Substitutions in a minibinder against a Serratia START domain-containing protein

The target is a START domain-containing protein from Serratia.

Target sequence: MKSKYILAFVSFAMTSSAFAQEKQLPEITSEYLSSFNTNGIEYSYPKVEVFMRLKKISEPMAVSVVFSICNSQRKIAWDRDLIQEVDVINDKETQGYTYQISGLDCSSLSSLPGDHDVERLRSRMTPWNPTTKAGSHK

Starting binder: MLTRKEIAEEIIKIFKEKGAPKVADYIPKDVQLGAEELKEAAEEVEKLWDDDDDKEFLIFFLKAKLKKME

The predicted pose of the binder on its target:
Amino acid sequence: MKSKYILAFVSFAMTSSAFAQEKQLPEITSEYLSSFNTNGIEYSYPKVEVFMRLKKISEPMAVSVVFSICNSQRKIAWDRDLIQEVDVINDKETQGYTYQISGLDCSSLSSLPGDHDVERLRSRMTPWNPTTKAGSHK
Amino acid sequence: MLTRKEIAEEIIKIFKEKGAPKVADYIPKDVQLGAEELKEAAEEVEKLWDDDDDKEFLIFFLKAKLKKME
Repeated sequence: MKSKYILAFVSFAMTSSAFAQEKQLPEITSEYLSSFNTNGIEYSYPKVEVFMRLKKISEPMAVSVVFSICNSQRKIAWDRDLIQEVDVINDKETQGYTYQISGLDCSSLSSLPGDHDVERLRSRMTPWNPTTKAGSHK
Repeated sequence: MLTRKEIAEEIIKIFKEKGAPKVADYIPKDVQLGAEELKEAAEEVEKLWDDDDDKEFLIFFLKAKLKKME
């Protein structure tokens, strides 16, 4: 019994410079965000921008998006530094809300009693500033 | 016994106070809504609520969660 293995002489030109990987939005987080009707989700470490198919973002909408991101952390714990800011932005990119919230903050929310988790999120909310948009060219 | 309207009114209240993921936690455990029962509740929310972006947002979210619960 004879197997003929051709030694494929493959010179792997081992350049590791092409492997400078940027951090990516956790896949579980993308799955959780799929419950929202978005035009798209942009990730520029450590910022997540969620572009909604809605004319105006209300506070309950913005809170909803951030809770879903934090719930993804409880489902599959991703590295806490991957997300440190969440922006929820309207369809025309003129209005929305910004949260300064990390994966560590998400973990802390799950330990809060009663409605204190909602109060914590609202205290971290500010109006979104369009000048902070990554790649602000249309 | 809660009517569909009373359930829908509570759903709207929870959304406005606490956001959409908390609405999903409200759904009574023993109801164990199949897609049809939650779809009927979402339709009643749609009837009760004036046409606005909050309604559209919440209805989309609830329908997406229903698909994942199957």

All structures and binding outcomes here are computed predictions, and none is a laboratory measurement.

1. The starting binder is the first reference, the best design so far. Its K22, in helix 2, rests against target F67 and forms a salt bridge with target D117. What does K22V do? Prediction: Modelled binding is far weaker, and the binder cannot be placed reliably. Valine is short and uncharged, so it probably cannot replace either contact.

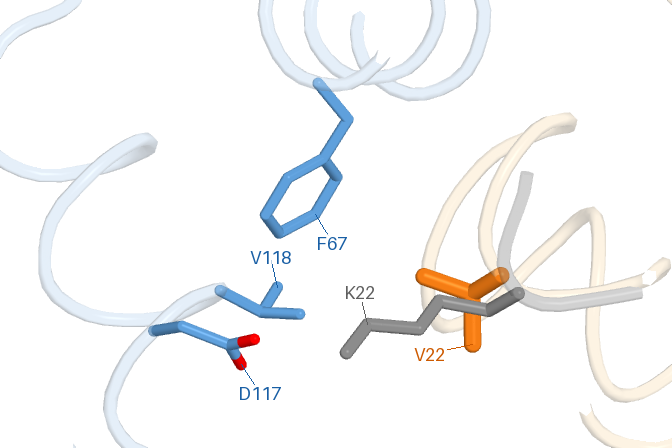
K22V is overlaid on the reference pose, with the old side chain gray, the new one orange and target F67, D117 and V118 blue. Dashes in these pictures mark polar contacts in a single prediction; the discussion ignores those that don't recur across predictions.

2. Binder D52, in a loop, has no consistent target contact, while A64 in helix 4 touches target S35. How does D52S/A64S fare? Prediction: The pair is predicted to improve binding and becomes the reference. Binder S64 still touches target S35 and adds a hydrogen bond to it, while S52 makes no steady contact. The hydroxyl at 64 is the likelier cause, though this step does not separate the substitutions.

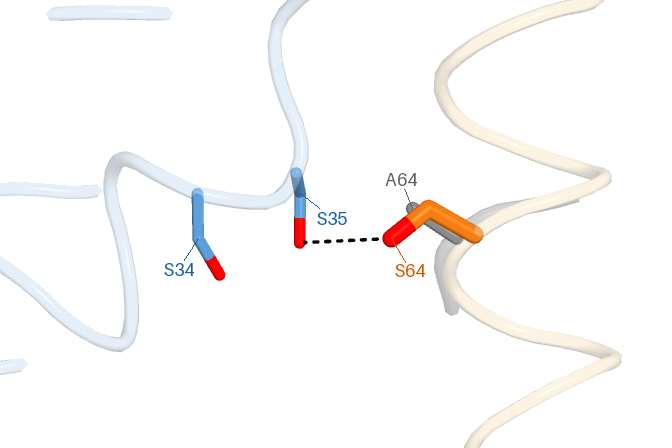
A64S is shown beside target S34 and S35.

3. Binder F60, in helix 4, lies against target S35, F36 and N37. What follows from F60K? Prediction: The modelled interaction gets weaker. Lysine reaches only N37, suggesting that the broad ring covers this patch better. Hydrogen bonds also disappear between the binder's K16 backbone and target R122, and between binder D53 and the backbone of target K55 and K56.

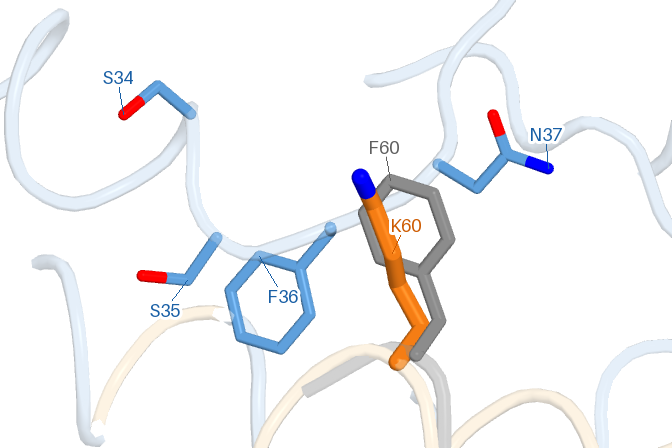
F60K is shown with target S34, S35, F36 and N37.

4. Binder F15, in helix 1, contacts target P60, and binder F60 covers target S35 to N37. What is the effect of F15V/F60Q? Prediction: Computed binding is much weaker, with no dependable pose. Removing aromatic packing from two helices is a plausible cause, but the share of each is unknown.

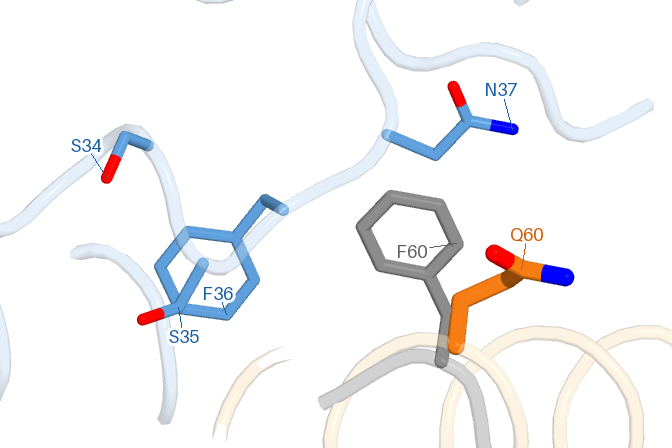
F60Q is shown near target S34 to N37.

5. In binder helix 4, E56 leans on target L54 and K65 has no regular target partner. What does E56K/K65I do? Prediction: The modelled interaction gets stronger, and both substitutions enter the reference. Binder K56 still leans on L54 and I65 gains no steady contact, so the contacts do not explain the gain or show which substitution supplies it.

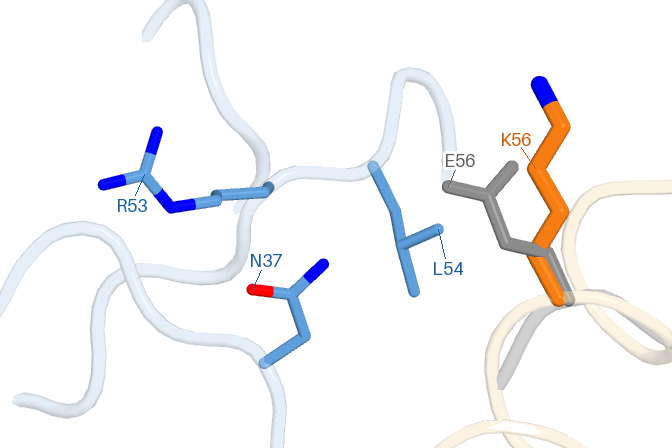
E56K is shown with target N37, R53 and L54.

6. Binder F15 meets target P60, and binder F60 meets target S35 to N37. How does F15D/F60I compare? Prediction: It is predicted to impair binding severely, and the binder's placement becomes uncertain. Aspartate brings charge to a nonpolar contact, and isoleucine lacks a flat ring. Either or both could be responsible.

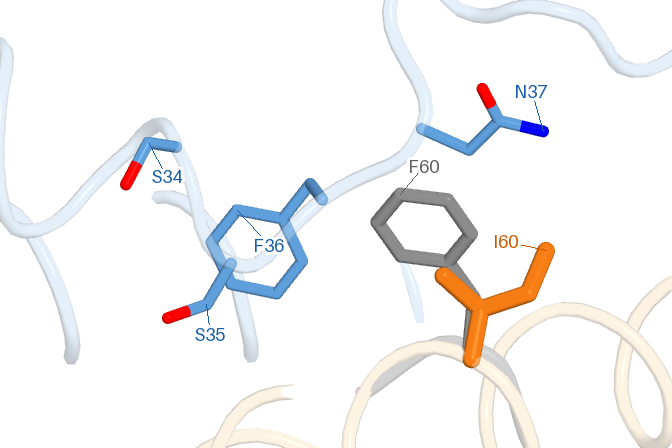
F60I is overlaid on the reference pose near target S34 to N37.

7. Binder W49 sits in a loop and makes no consistent target contact. What happens with W49F? Prediction: Predicted binding is far weaker, and no reliable complex emerges. Interface contacts offer no explanation. The larger tryptophan ring may support the binder's own fold and help position helix 4.

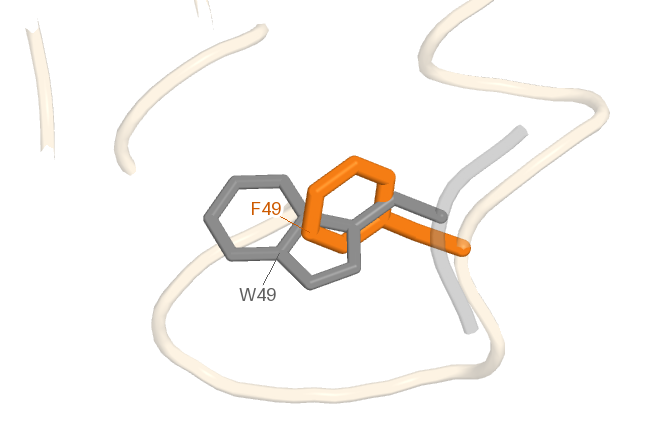
W49F is overlaid on the reference pose, with no target residue near enough to draw.

8. Binder S64 touches and hydrogen-bonds to target S35. What does S64A do? Prediction: It is predicted to diminish binding sharply, leaving no trustworthy pose. This step isolates the serine hydroxyl and suggests that its hydrogen bond matters. The starting binder docks with alanine here, so the size of the loss may depend on the surrounding sequence.

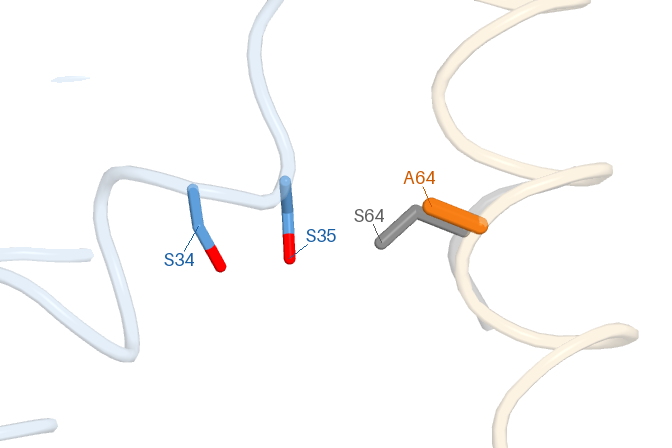
S64A is overlaid on the reference pose beside target S34 and S35.

9. Binder E17, in helix 1, has a backbone hydrogen bond to target R122 in the starting complex, and binder S64 bonds to target S35. How does E17W/S64Q fare? Prediction: The modelled interaction gets much weaker, with no settled arrangement. Glutamine may be too long to reproduce serine's bond, and tryptophan may crowd its neighbors, but their effects cannot be told apart.

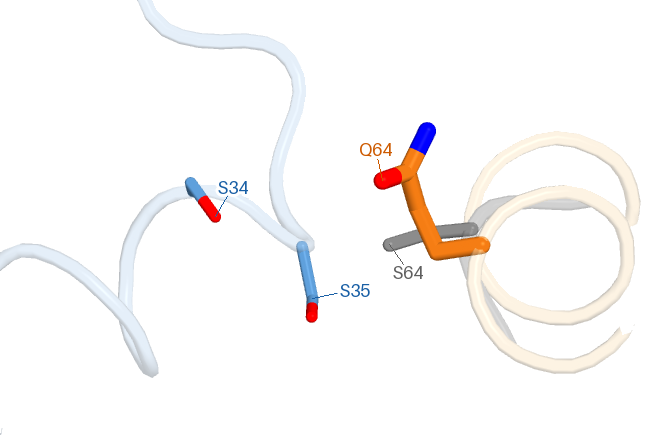
S64Q is overlaid on the reference pose beside target S34 and S35.

10. Binder R4, early in helix 1, has no steady partner on the target. What follows from R4I? Prediction: The substitution is predicted to boost binding and joins the reference. I4 also lacks a steady target contact, so the interface does not account for the result. An effect on the binder's own packing is possible.

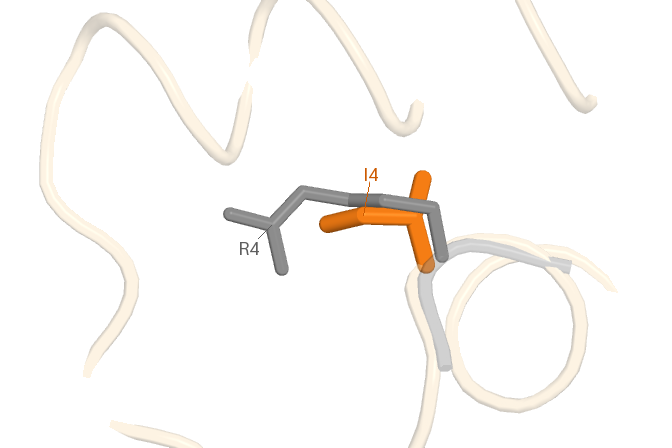
R4I is shown, with no target residue near enough to draw.

11. Binder F60 spans target S35, F36 and N37. What is the effect of F60N? Prediction: Predicted binding is weaker. Asparagine only grazes S35 and N37 and misses F36, probably because it is too small and polar for the patch. Binder S64 loses its hydrogen bond to target S35 and binder P21 leaves target S68, although binder K18 gains contact with target D115.

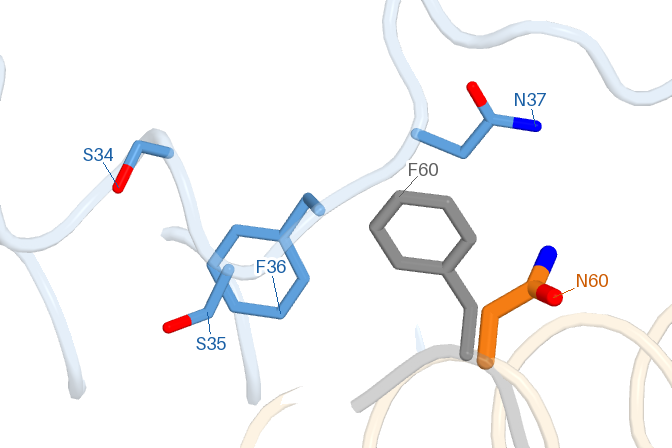
F60N is shown with target S34 to N37.

12. Binder K18, in helix 1, lies against target V118, while K68 in helix 4 hydrogen-bonds to target S35. What does K18R/K68R do? Prediction: Modelled binding is far weaker, and the pose is unresolved. Both charges are retained, so arginine's bulkier tip may fit poorly at one or both sites.

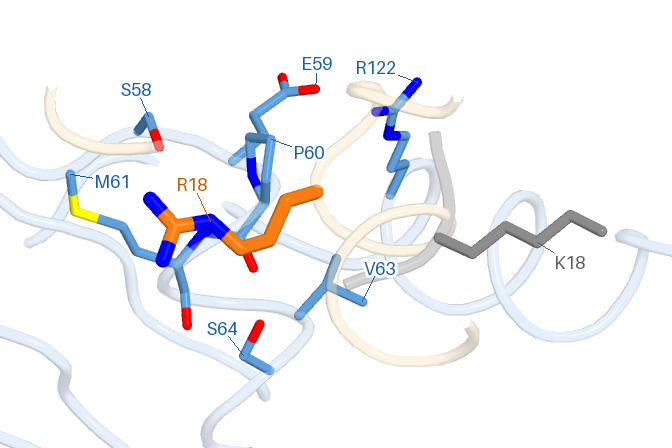
K18R is overlaid on the reference pose, with target residues including P60, V63, S64 and R122.

13. Binder F15 rests on target P60. How does F15I compare? Prediction: It is predicted to impair binding greatly, and the binder has no reliable placement. Hydrophobic character alone seems insufficient here. The ring's shape may matter for meeting the proline or for the binder's own packing.

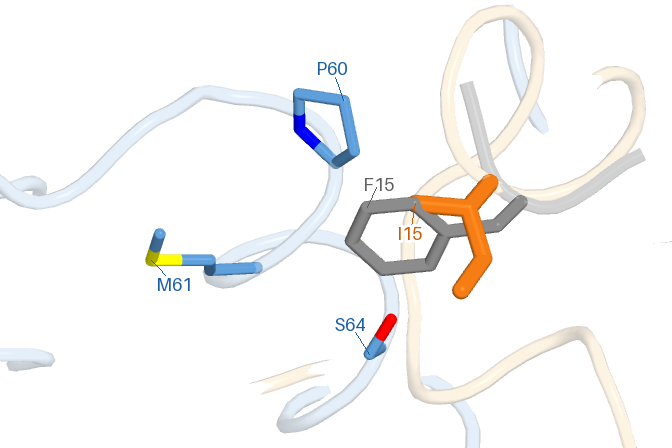
F15I is overlaid on the reference pose near target P60, M61 and S64.

14. Binder K18 contacts target V118. What happens with K18Y? Prediction: The modelled interaction gets far weaker. Tyrosine instead lies against target G114 and D115 and hydrogen-bonds to D115. Meanwhile, binder K22 loses both target F67 and the D117 salt bridge, and binder F61 loses target F36. The new local contacts apparently come at the cost of more valuable ones.

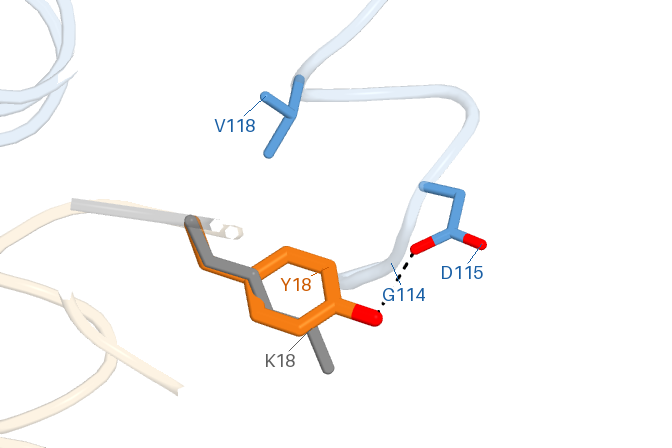
K18Y is shown with target G114, D115 and V118.

15. Binder D53, in helix 4, touches target L54 and hydrogen-bonds to the backbone of target K55 and K56. Binder F60 covers target S35 to N37. How does D53W/F60Q fare? Prediction: The pair is predicted to diminish binding strongly. W53 lies against L54 and K55 without those hydrogen bonds, and Q60 only brushes N37. Binder S64 and K68 both lose target S35, suggesting that helix 4 sits less snugly, though neither substitution can be blamed alone.

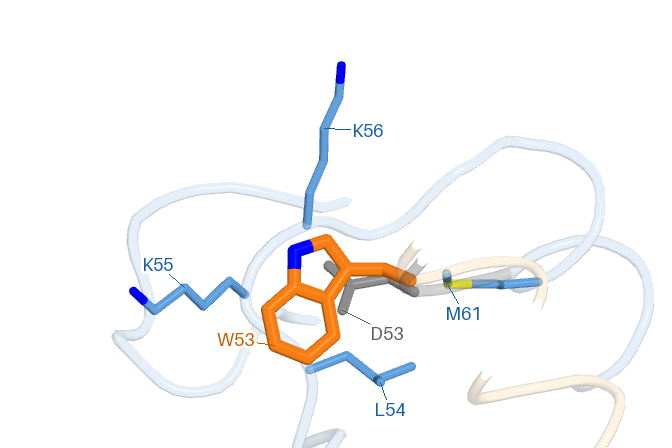
D53W is shown with target L54, K55, K56 and M61.

16. Binder E17 only skims target V118 and R122 in the reference. What does E17D do? Prediction: Computed binding is much weaker, with no dependable pose. Such faint contacts hardly explain the loss. Aspartate favors helices less than glutamate does and may unsettle this end of helix 1.

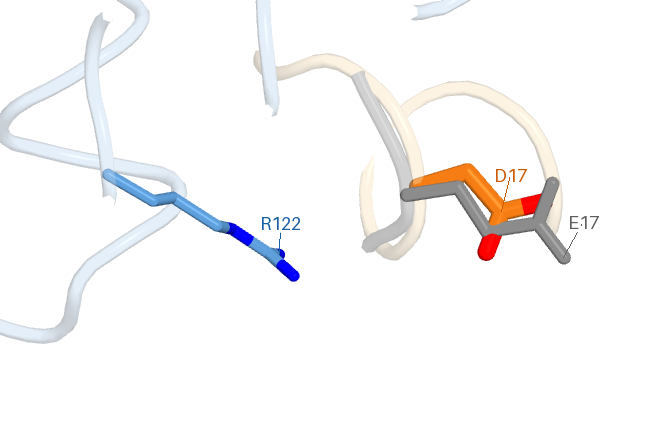
E17D is overlaid on the reference pose beside target R122.

The best design is the reference from step 10, carrying R4I/D52S/E56K/A64S/K65I. Its predicted binding is far stronger than that of the start, and its interface is modelled with confidence.

Final binder: MLTIKEIAEEIIKIFKEKGAPKVADYIPKDVQLGAEELKEAAEEVEKLWDDSDDKKFLIFFLKSILKKME

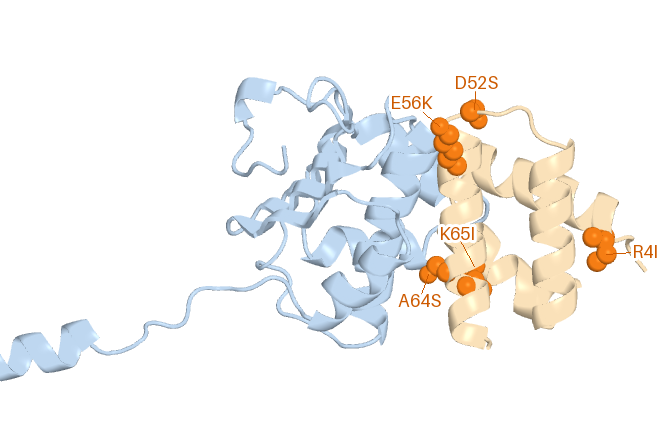
The final complex shows the target in pale blue and the binder in pale orange, with side chains that differ from the start as orange spheres.

Against this target, the predictions favor aromatic packing bordered by polar contacts. In binder helix 4, they favor phenylalanine at 60 over lysine or asparagine, and a small hydroxyl at 64 to bond with target S35, which binder K68 also reaches. Binder F57 covers target F36, M52, L54, M61 and S64, binder F61 meets target S35 and F36, and binder D53 and D54 hydrogen-bond to the target loop from K55 to S58. No step tests those four or K68 alone.

In binder helices 1 and 2, the predictions favor the F15 ring on target P60, lysine at 18 beside target V118, and a long, positive side chain at 22 for target F67 and D117. They also favor keeping binder I4, E17 and W49, and the K56/I65 pair, for reasons the contacts leave open. They disfavor removing interface rings, gaining a local contact at the expense of others, and assuming that a chemically similar substitution is harmless.